On a helix-turn-helix protein from Burkholderiales, a stretch of loop and the helices around it form a surface of charged side chains, aromatic rings and a few glycines. This is the patch that our binder, a nanobody, covers.

Target sequence: MATTPEVLVLPDGRMDRKNASKYLGNAPKTLAQWAVKGVGPRFIKRGRVWYFKEDLDHWLKAGAATSTAAARAMEAVQ

Starting nanobody: QVQLQESGGGLVQAGGSLRLSCAASGSISSIYSMGWYRQAPGKEREFVAGINSIGNTNYADSVKGRFTISRDNAKNTVYLQMNSLKPEDTAVYYCAVDEREGGVLPPLGLQRGLYWGQGTQVTVSS

Predicted structure:
């Protein structure tokens, strides 16, 4: 097949930072900046940085639905 | 494995203060966020306050201005100073720690990857 999946998600829901950025629709540098400031989606370091789909989904919902503190923190970073 | 030892709960009159402590031991090098949830009788467990290793804090709206979270990284201990206590603060308070980085403790509903204490009872009488 000439095309590949737009976002590579491993069977356990993991994405590297590149794919997590594609999933969220932002630049990888933005995730790195959020990680430094402690305001972005959760991740783990296990040799490299990994994001889980469920953490990204939760973070998106919190920004869209109910958590005004999280949404305001995200707006301040931008 | 992380072990959590909570202390400082008890009975206090409305308007009073309590200070909760939670010391982490075991595989502590991976702890990023520490904090507190609580569960009142007949209610779901809810987020109270959290602090990450950078010092960012988050509070539930119901406790802002009354509760202060802090941590001592050398002792791997998180503290919750609870002032101006109200009867609605009555609950079992659970210490929680998170290995995942990037934010503060997750709100209720996404608690995967957390380690939990046994809980300590806080009772606020009027």
């Amino acid at each position: 097949m000439a095309t590949t999946p737009e976002v590579l998600v491993l069977p356990d829901g993991r994405m590297d930072r590149k794919n997590a950025s594609k999933y969220l629709g932002n630049a990888p540098k933005t995730l790195a900046q959020w990680a430094v400031k402690g305001v972005g989606p959760r991740f783990i370091k296990r040799g490299r940085v990994w994001y889980f789909k469920e953490d990204l989904d939760h973070w998106l919902k919190a920004g869209a639905a109910t958590s005004t503190a999280a949404a305001r923190a995200m707006e301040a970073v931008q | 494995q992380v072990q959590l030892q909570e202390s400082g709960g008890g009975l206090v009159q409305a308007g009073g203060s309590l200070r909760l402590s939670c010391a982490a031991s075991g595989s502590i090098s991976s702890i990023y966020s520490m904090g507190w949830y609580r569960q009142a009788p007949g209610k779901e467990r809810e987020f109270v306050a959290g602090i990450n290793s950078i010092g960012n804090t988050n509070y539930a709206d119901s406790v802002k201005g009354r509760f202060t979270i802090s941590r001592d990284n050398a002792k791997n201990t998180v503290y919750l100073q609870m002032n101006s206590l109200k009867p609605e603060d009555t609950a079992v308070y659970y210490c929680a720690v998170d290995e995942r980085e990037g934010g503060v403790l997750p709100p209720l509903g996404l608690q995967r990857g957390l380690y939990w204490g046994q809980g300590t009872q806080v009772t606020v009488s009027s």

Residues are numbered sequentially along each chain, without an antibody numbering scheme. All structures and outcomes here are computed, so they reflect a model's view of the interface and no measurement. Each mutant is built on the best design so far, the current lead, and compared with it. That role first falls to the starting nanobody, which the model cannot place on the target with confidence.

## Glu101 to Val, Leu110 to Ser

The first mutant changes two residues in the nanobody's CDR3 loop, Glu101 to Val and Leu110 to Ser, and the model finds it less likely to bind. One mutation removes a charge and the other a greasy side chain. Neither design has a dependable pose, so contacts cannot explain the difference.

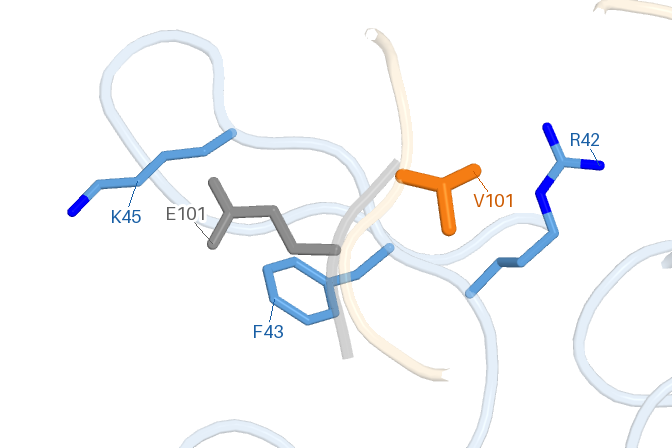
Glu101 to Val near the target's Arg42, Phe43 and Lys45, with the old side chain in gray, the new one in orange and target residues in blue. In every panel, a dashed line is a polar contact in that particular model; only those that persist from model to model count as bonds in the text.

## Asn58 to Asp, Leu110 to Trp

Pairing Asn58 to Asp in CDR2 with Leu110 to Trp in CDR3 makes binding more likely, by the model. A defined pose emerges, with Trp110 resting against the target's His58, while Asp58 finds no lasting partner. A broad aromatic ring plausibly suits the histidine, though the two mutations are not tested separately. Both go into the current lead.

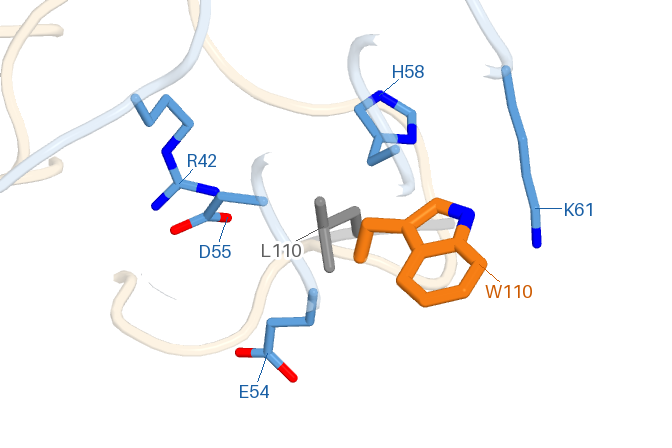
Leu110 to Trp, shown with the target's Glu54, Asp55 and His58.

## Tyr32 to His, Glu99 to Asp, Gly103 to Leu

Next come Tyr32 to His in CDR1, with Glu99 to Asp and Gly103 to Leu in CDR3. The predicted chance of binding falls, and the pose becomes uncertain.

In the current lead, Tyr32 only grazes the target's Ala35 and Gly38, Glu99 forms a salt bridge with its Arg46, and Gly103 hydrogen-bonds backbone to backbone with its Gly40. The shorter Asp may not reach the arginine, or Leu may crowd a close backbone approach.

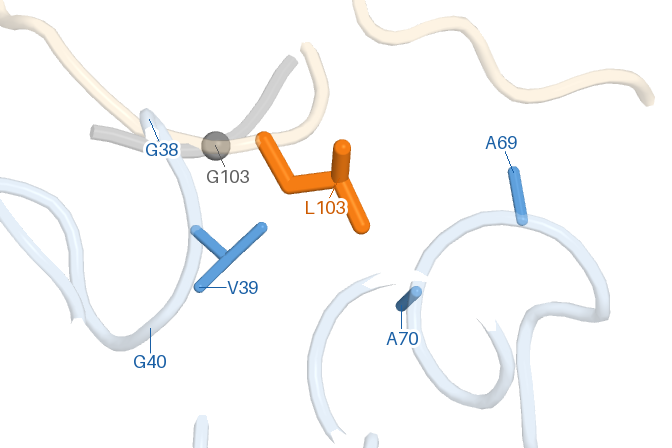
Gly103 to Leu beside the target's Gly38, Val39 and Gly40.

## Glu101 to Arg

With Glu101 to Arg alone, the nanobody is less likely to bind in the model. Glu101 shares a backbone hydrogen bond with the target's Phe43, lies against Phe43 and Lys45, and forms a salt bridge with that lysine. Arg would replace the attraction with a like charge, which may be why no reliable pose is found.

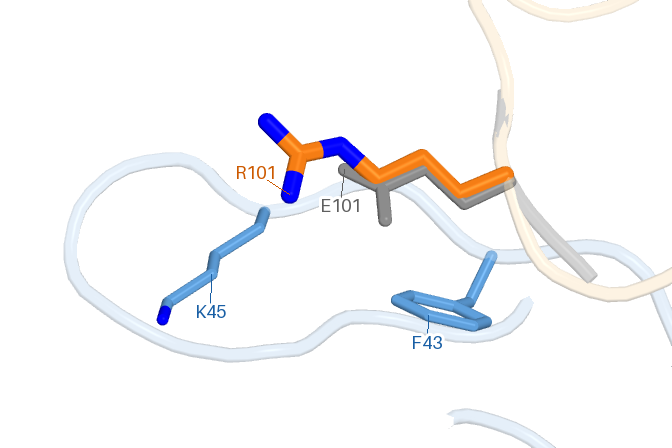
Glu101 to Arg next to the target's Phe43 and Lys45.

## Tyr32 to Phe, Asn52 to Tyr

Changing Tyr32 to Phe in CDR1 and Asn52 to Tyr in CDR2 leaves a mutant the model considers far less likely to bind. It has no settled pose. Tyr32 makes only glancing contact in the current lead, but Asn52 hydrogen-bonds to the backbone of the target's Gly38. A bulky ring may not fit where that small amide sits, although the CDR1 mutation could also contribute.

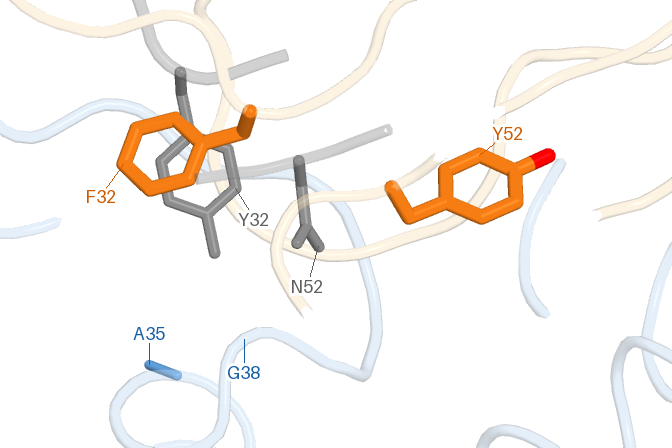
Asn52 to Tyr and Tyr32 to Phe, with the target's Ala35 and Gly38.

## Arg100 to Met

Arg100 to Met, in CDR3, raises the modelled likelihood of binding. Arg100 lies against the target's Arg42, Phe43, Ile44 and Phe52 and forms a salt bridge with its Asp55, but also brings a positive charge close to Arg42. Met keeps the first four contacts and gives up Asp55. The likely lesson is that a flexible, uncharged chain suits this largely hydrophobic spot, even at the price of a salt bridge.

Elsewhere, the nanobody's Gly102 gains a backbone hydrogen bond with the target's Val39, while Glu99 loses its bridge to Arg46. Met100 joins the current lead.

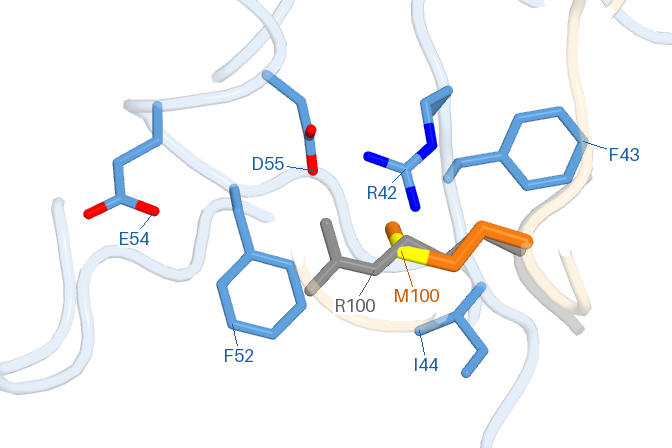
Arg100 to Met among the target's Arg42, Phe43, Ile44, Phe52 and Asp55.

## Ile54 to Arg, Glu101 to Arg

When Ile54 to Arg in CDR2 accompanies Glu101 to Arg, the model rates binding as much less likely. Arg54 keeps the isoleucine's contact with the target's Gly38, and adds one with Lys37 and a hydrogen bond to the Val36 backbone. Arg101 holds on to Phe43 but loses Lys45. Glu99 regains Arg46, while Gly103 lets go of Gly40. Two more positive charges may be unwelcome on a stretch already rich in Lys and Arg.

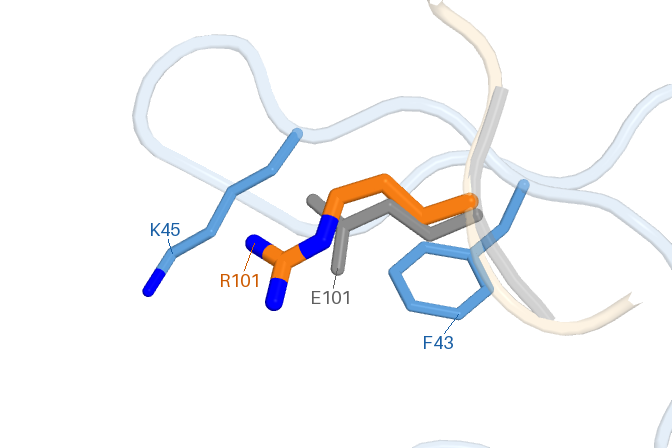
Glu101 to Arg alongside the target's Phe43 and Lys45.

## Ile54 to Arg

On its own, Ile54 to Arg gives a nanobody that is less likely to bind, by the model. Arg54 again touches the target's Gly38 and hydrogen-bonds to the Val36 backbone, so lost contacts do not explain the result. The nearby Lys37 may disfavor a positive charge. The drop is smaller than in the previous mutant, suggesting that Arg101 adds its own cost there.

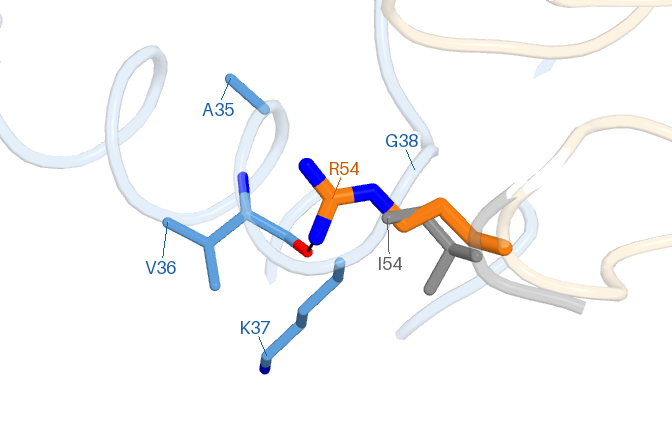
Ile54 to Arg by the target's Ala35, Val36, Lys37 and Gly38.

## Met100 to Leu, Glu101 to Arg

Binding is predicted to be less likely after Met100 to Leu and Glu101 to Arg. Leu100 still meets the target's Arg42, Phe43 and Ile44 but misses Phe52, perhaps because its branched chain has less reach. Arg101 again gives up Lys45, and Glu99 again recovers Arg46. Either mutation could account for the decline.

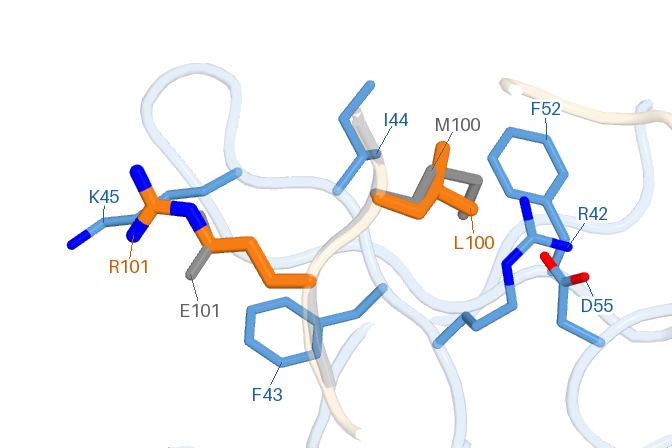
Met100 to Leu and Glu101 to Arg, with the target's Arg42, Phe43, Ile44, Lys45 and Phe52.

## Glu101 to Trp

Glu101 to Trp sharply lowers the computed likelihood of binding, and the model can no longer place the nanobody reliably. Trp cannot form the salt bridge with the target's Lys45, and its rigid bulk may also disturb the backbone pairing with Phe43.

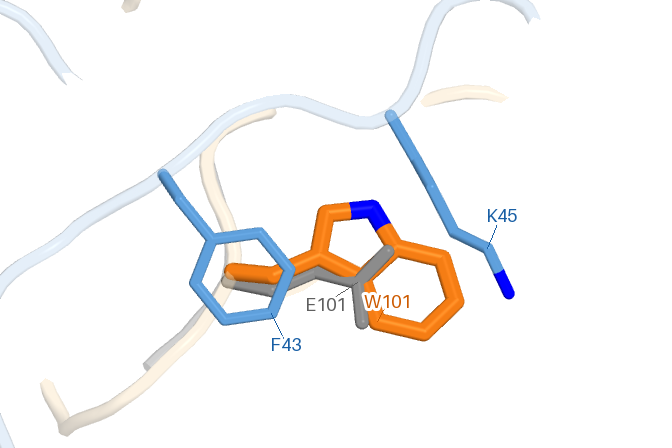
Glu101 to Trp near the target's Phe43 and Lys45.

## Ile54 to Arg, Met100 to Leu, Glu101 to Arg

This mutant combines Ile54 to Arg, Met100 to Leu and Glu101 to Arg, and is far less likely to bind according to the model. No trustworthy pose remains. The costs suggested earlier, extra positive charge and lost contact with the target's Lys45 and Phe52, may be adding up.

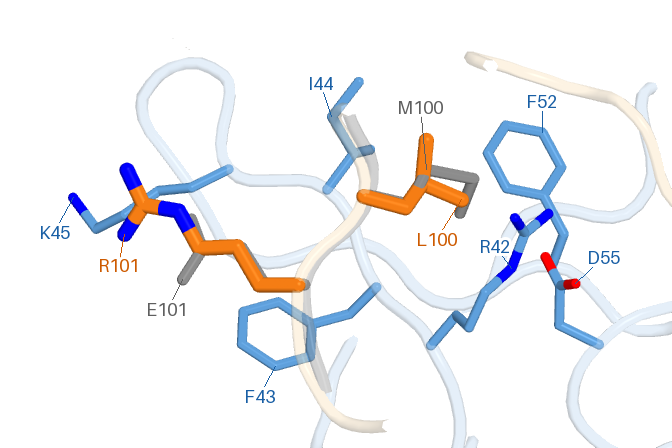
Met100 to Leu and Glu101 to Arg against the target's Arg42 to Lys45 stretch, Phe52 and Asp55.

## Glu101 to Arg, Leu105 to Phe, Leu108 to Pro

Three CDR3 mutations arrive together, Glu101 to Arg, Leu105 to Phe and Leu108 to Pro, and the model judges the result more likely to bind. Arg101 keeps the target's Phe43 and loses Lys45, as before. Position 105 has no stable contact with either side chain, and Pro108 gives up the leucine's faint touch on the target's His58.

The gains appear elsewhere. The nanobody's Val104 now meets Trp59, Glu99 bridges to Arg46, and Asn56 trades hydrogen bonds with the Lys37 and Gly38 backbone for contact with Arg72. Gly102 loses its bond to Val39. Since Arg101 fares poorly in earlier mutants, Phe105 or Pro108 may reshape the loop to accommodate it, but neither is tested alone. All three are carried into the current lead.

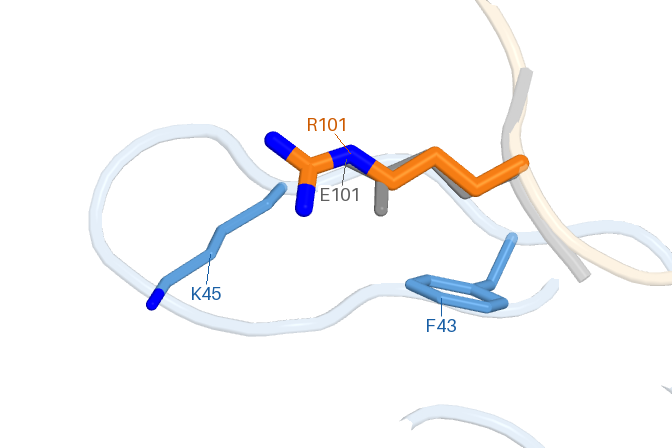
Glu101 to Arg, drawn with the target's Phe43 and Lys45.

## Thr57 to Asp, Met100 to Gln

Thr57 to Asp in CDR2, together with Met100 to Gln, makes the nanobody much less likely to bind, by the model. Asp57 keeps a backbone hydrogen bond to the target's Arg72 and adds a salt bridge with it. Gln100 still touches Arg42 and hydrogen-bonds to Asp55, but leaves Phe43, Ile44 and Phe52. The nanobody's Arg112 also ends up near the like-charged Arg42. The new polar bonds apparently cannot make up for the lost hydrophobic packing.

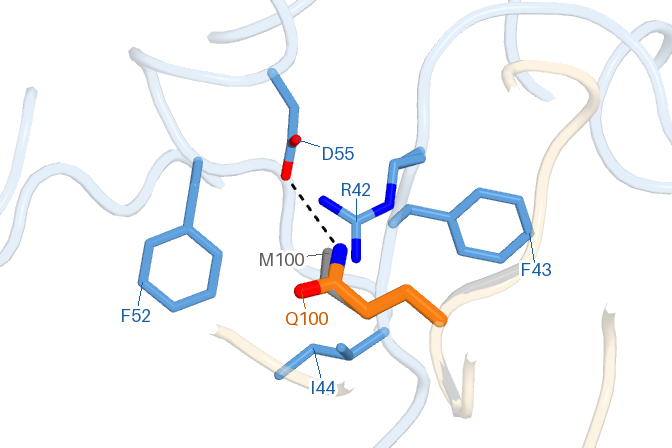
Met100 to Gln amid the target's Arg42, Phe43, Ile44, Phe52 and Asp55.

## Asn56 to Arg, Arg101 to Leu

With Asn56 to Arg in CDR2 and Arg101 to Leu, the predicted chance of binding drops steeply. Position 56 leaves the target's Arg72 to touch Val39 and hydrogen-bond to the Lys37 backbone, possibly pushed away by like charge. Leu101 retains both the backbone bond and the packing with Phe43, so its contacts reveal no penalty.

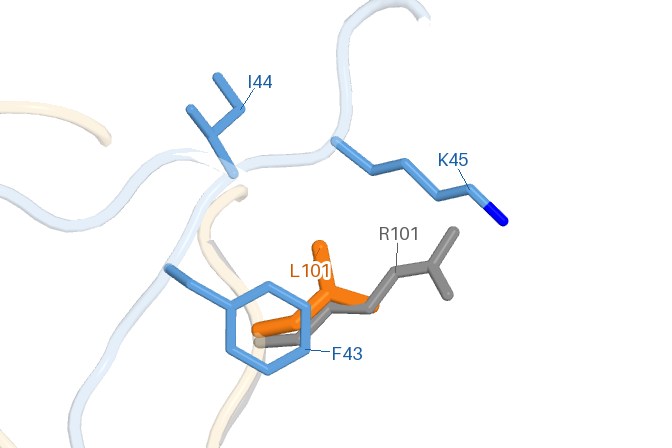
Arg101 to Leu beside the target's Phe43, Ile44 and Lys45.

## Arg101 to Ile

The single mutation Arg101 to Ile is far less likely to bind in the model's estimate. Ile keeps the same contacts with the target's Phe43. Asn56 even regains its bonds to the Lys37 and Gly38 backbone, and the backbone of Phe105 bonds to His58. These contacts do not explain the drop. Position 101 may be partly exposed and prefer a long, charged side chain, which would fit the results with Val, Trp and Leu too.

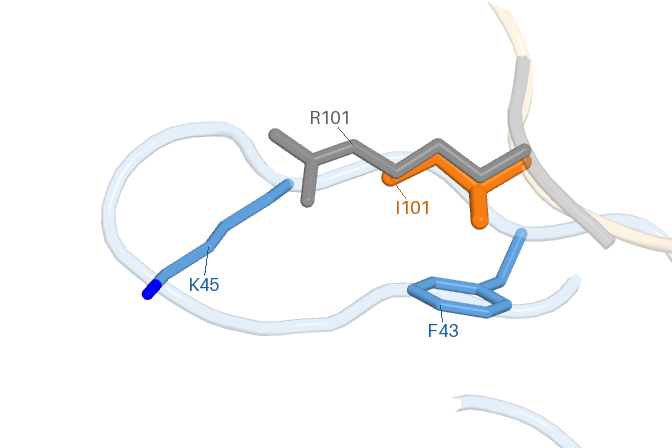
Arg101 to Ile with the target's Phe43 and Lys45.

## Met100 to Asp, Arg101 to Ile, Gly103 to Ser

Met100 to Asp, Arg101 to Ile and Gly103 to Ser together make modelled binding much less likely, and the pose is lost. Ile101 is already costly alone. In addition, Asp100 would put a charge by the target's hydrophobic cluster and its acidic Asp55, and Ser103 may hinder the backbone's approach to Gly40.

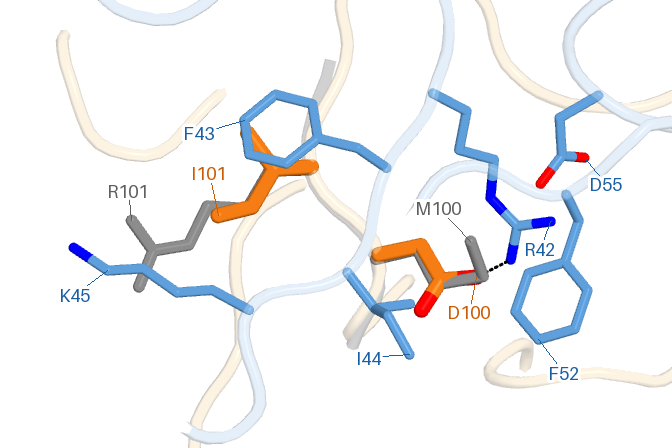
Met100 to Asp and Arg101 to Ile, with the target's Arg42 to Lys45 stretch, Phe52 and Asp55.

## What the target wants

The best design carries Asn58 to Asp, Arg100 to Met, Glu101 to Arg, Leu105 to Phe, Leu108 to Pro and Leu110 to Trp. By the model it is far more likely to bind than the starting nanobody, though confidence in its interface is only moderate.

Final nanobody: QVQLQESGGGLVQAGGSLRLSCAASGSISSIYSMGWYRQAPGKEREFVAGINSIGNTDYADSVKGRFTISRDNAKNTVYLQMNSLKPEDTAVYYCAVDEMRGGVFPPPGWQRGLYWGQGTQVTVSS

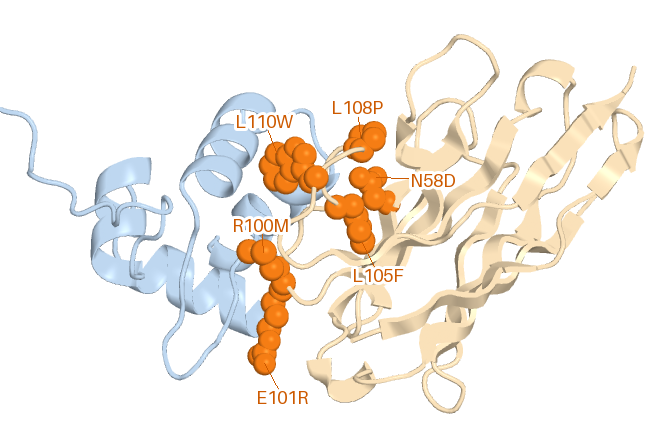
The final complex, with the target in pale blue, the nanobody in pale orange and the side chains that differ from the start as orange spheres.

CDR3 carries most of the interface. The predictions favor a flexible hydrophobic side chain at nanobody position 100, where Met reaches the target's Arg42, Phe43, Ile44 and Phe52. They also favor designs with Trp110, which lies on the target's Glu54, Asp55 and His58. Backbone hydrogen bonds join position 101 to Phe43 and Gly103 to Gly40, and the preferred designs keep that glycine. At 101 they have Glu, or Arg when Phe105 and Pro108 come with it.

Around this core, the nanobody's Asp98, Glu99 and Arg112 form salt bridges with the target's Arg42, Arg46 and Glu54 respectively, while Val104, Pro106 and Pro107 cover Trp59, Arg42 and His58. In CDR2, Ile54 rests on the target's Gly38, Asn56 and Thr57 meet Arg72, and Asp58 hydrogen-bonds to Thr68.

The predictions disfavor polar or charged residues at 100, hydrophobic ones at 101 and Arg at 54. Mutants with Tyr52, Arg56 or a side chain at 103 also fare poorly, though always alongside other mutations. On this surface, the model appears to value the hydrophobic packing at position 100 above an extra hydrogen bond or salt bridge.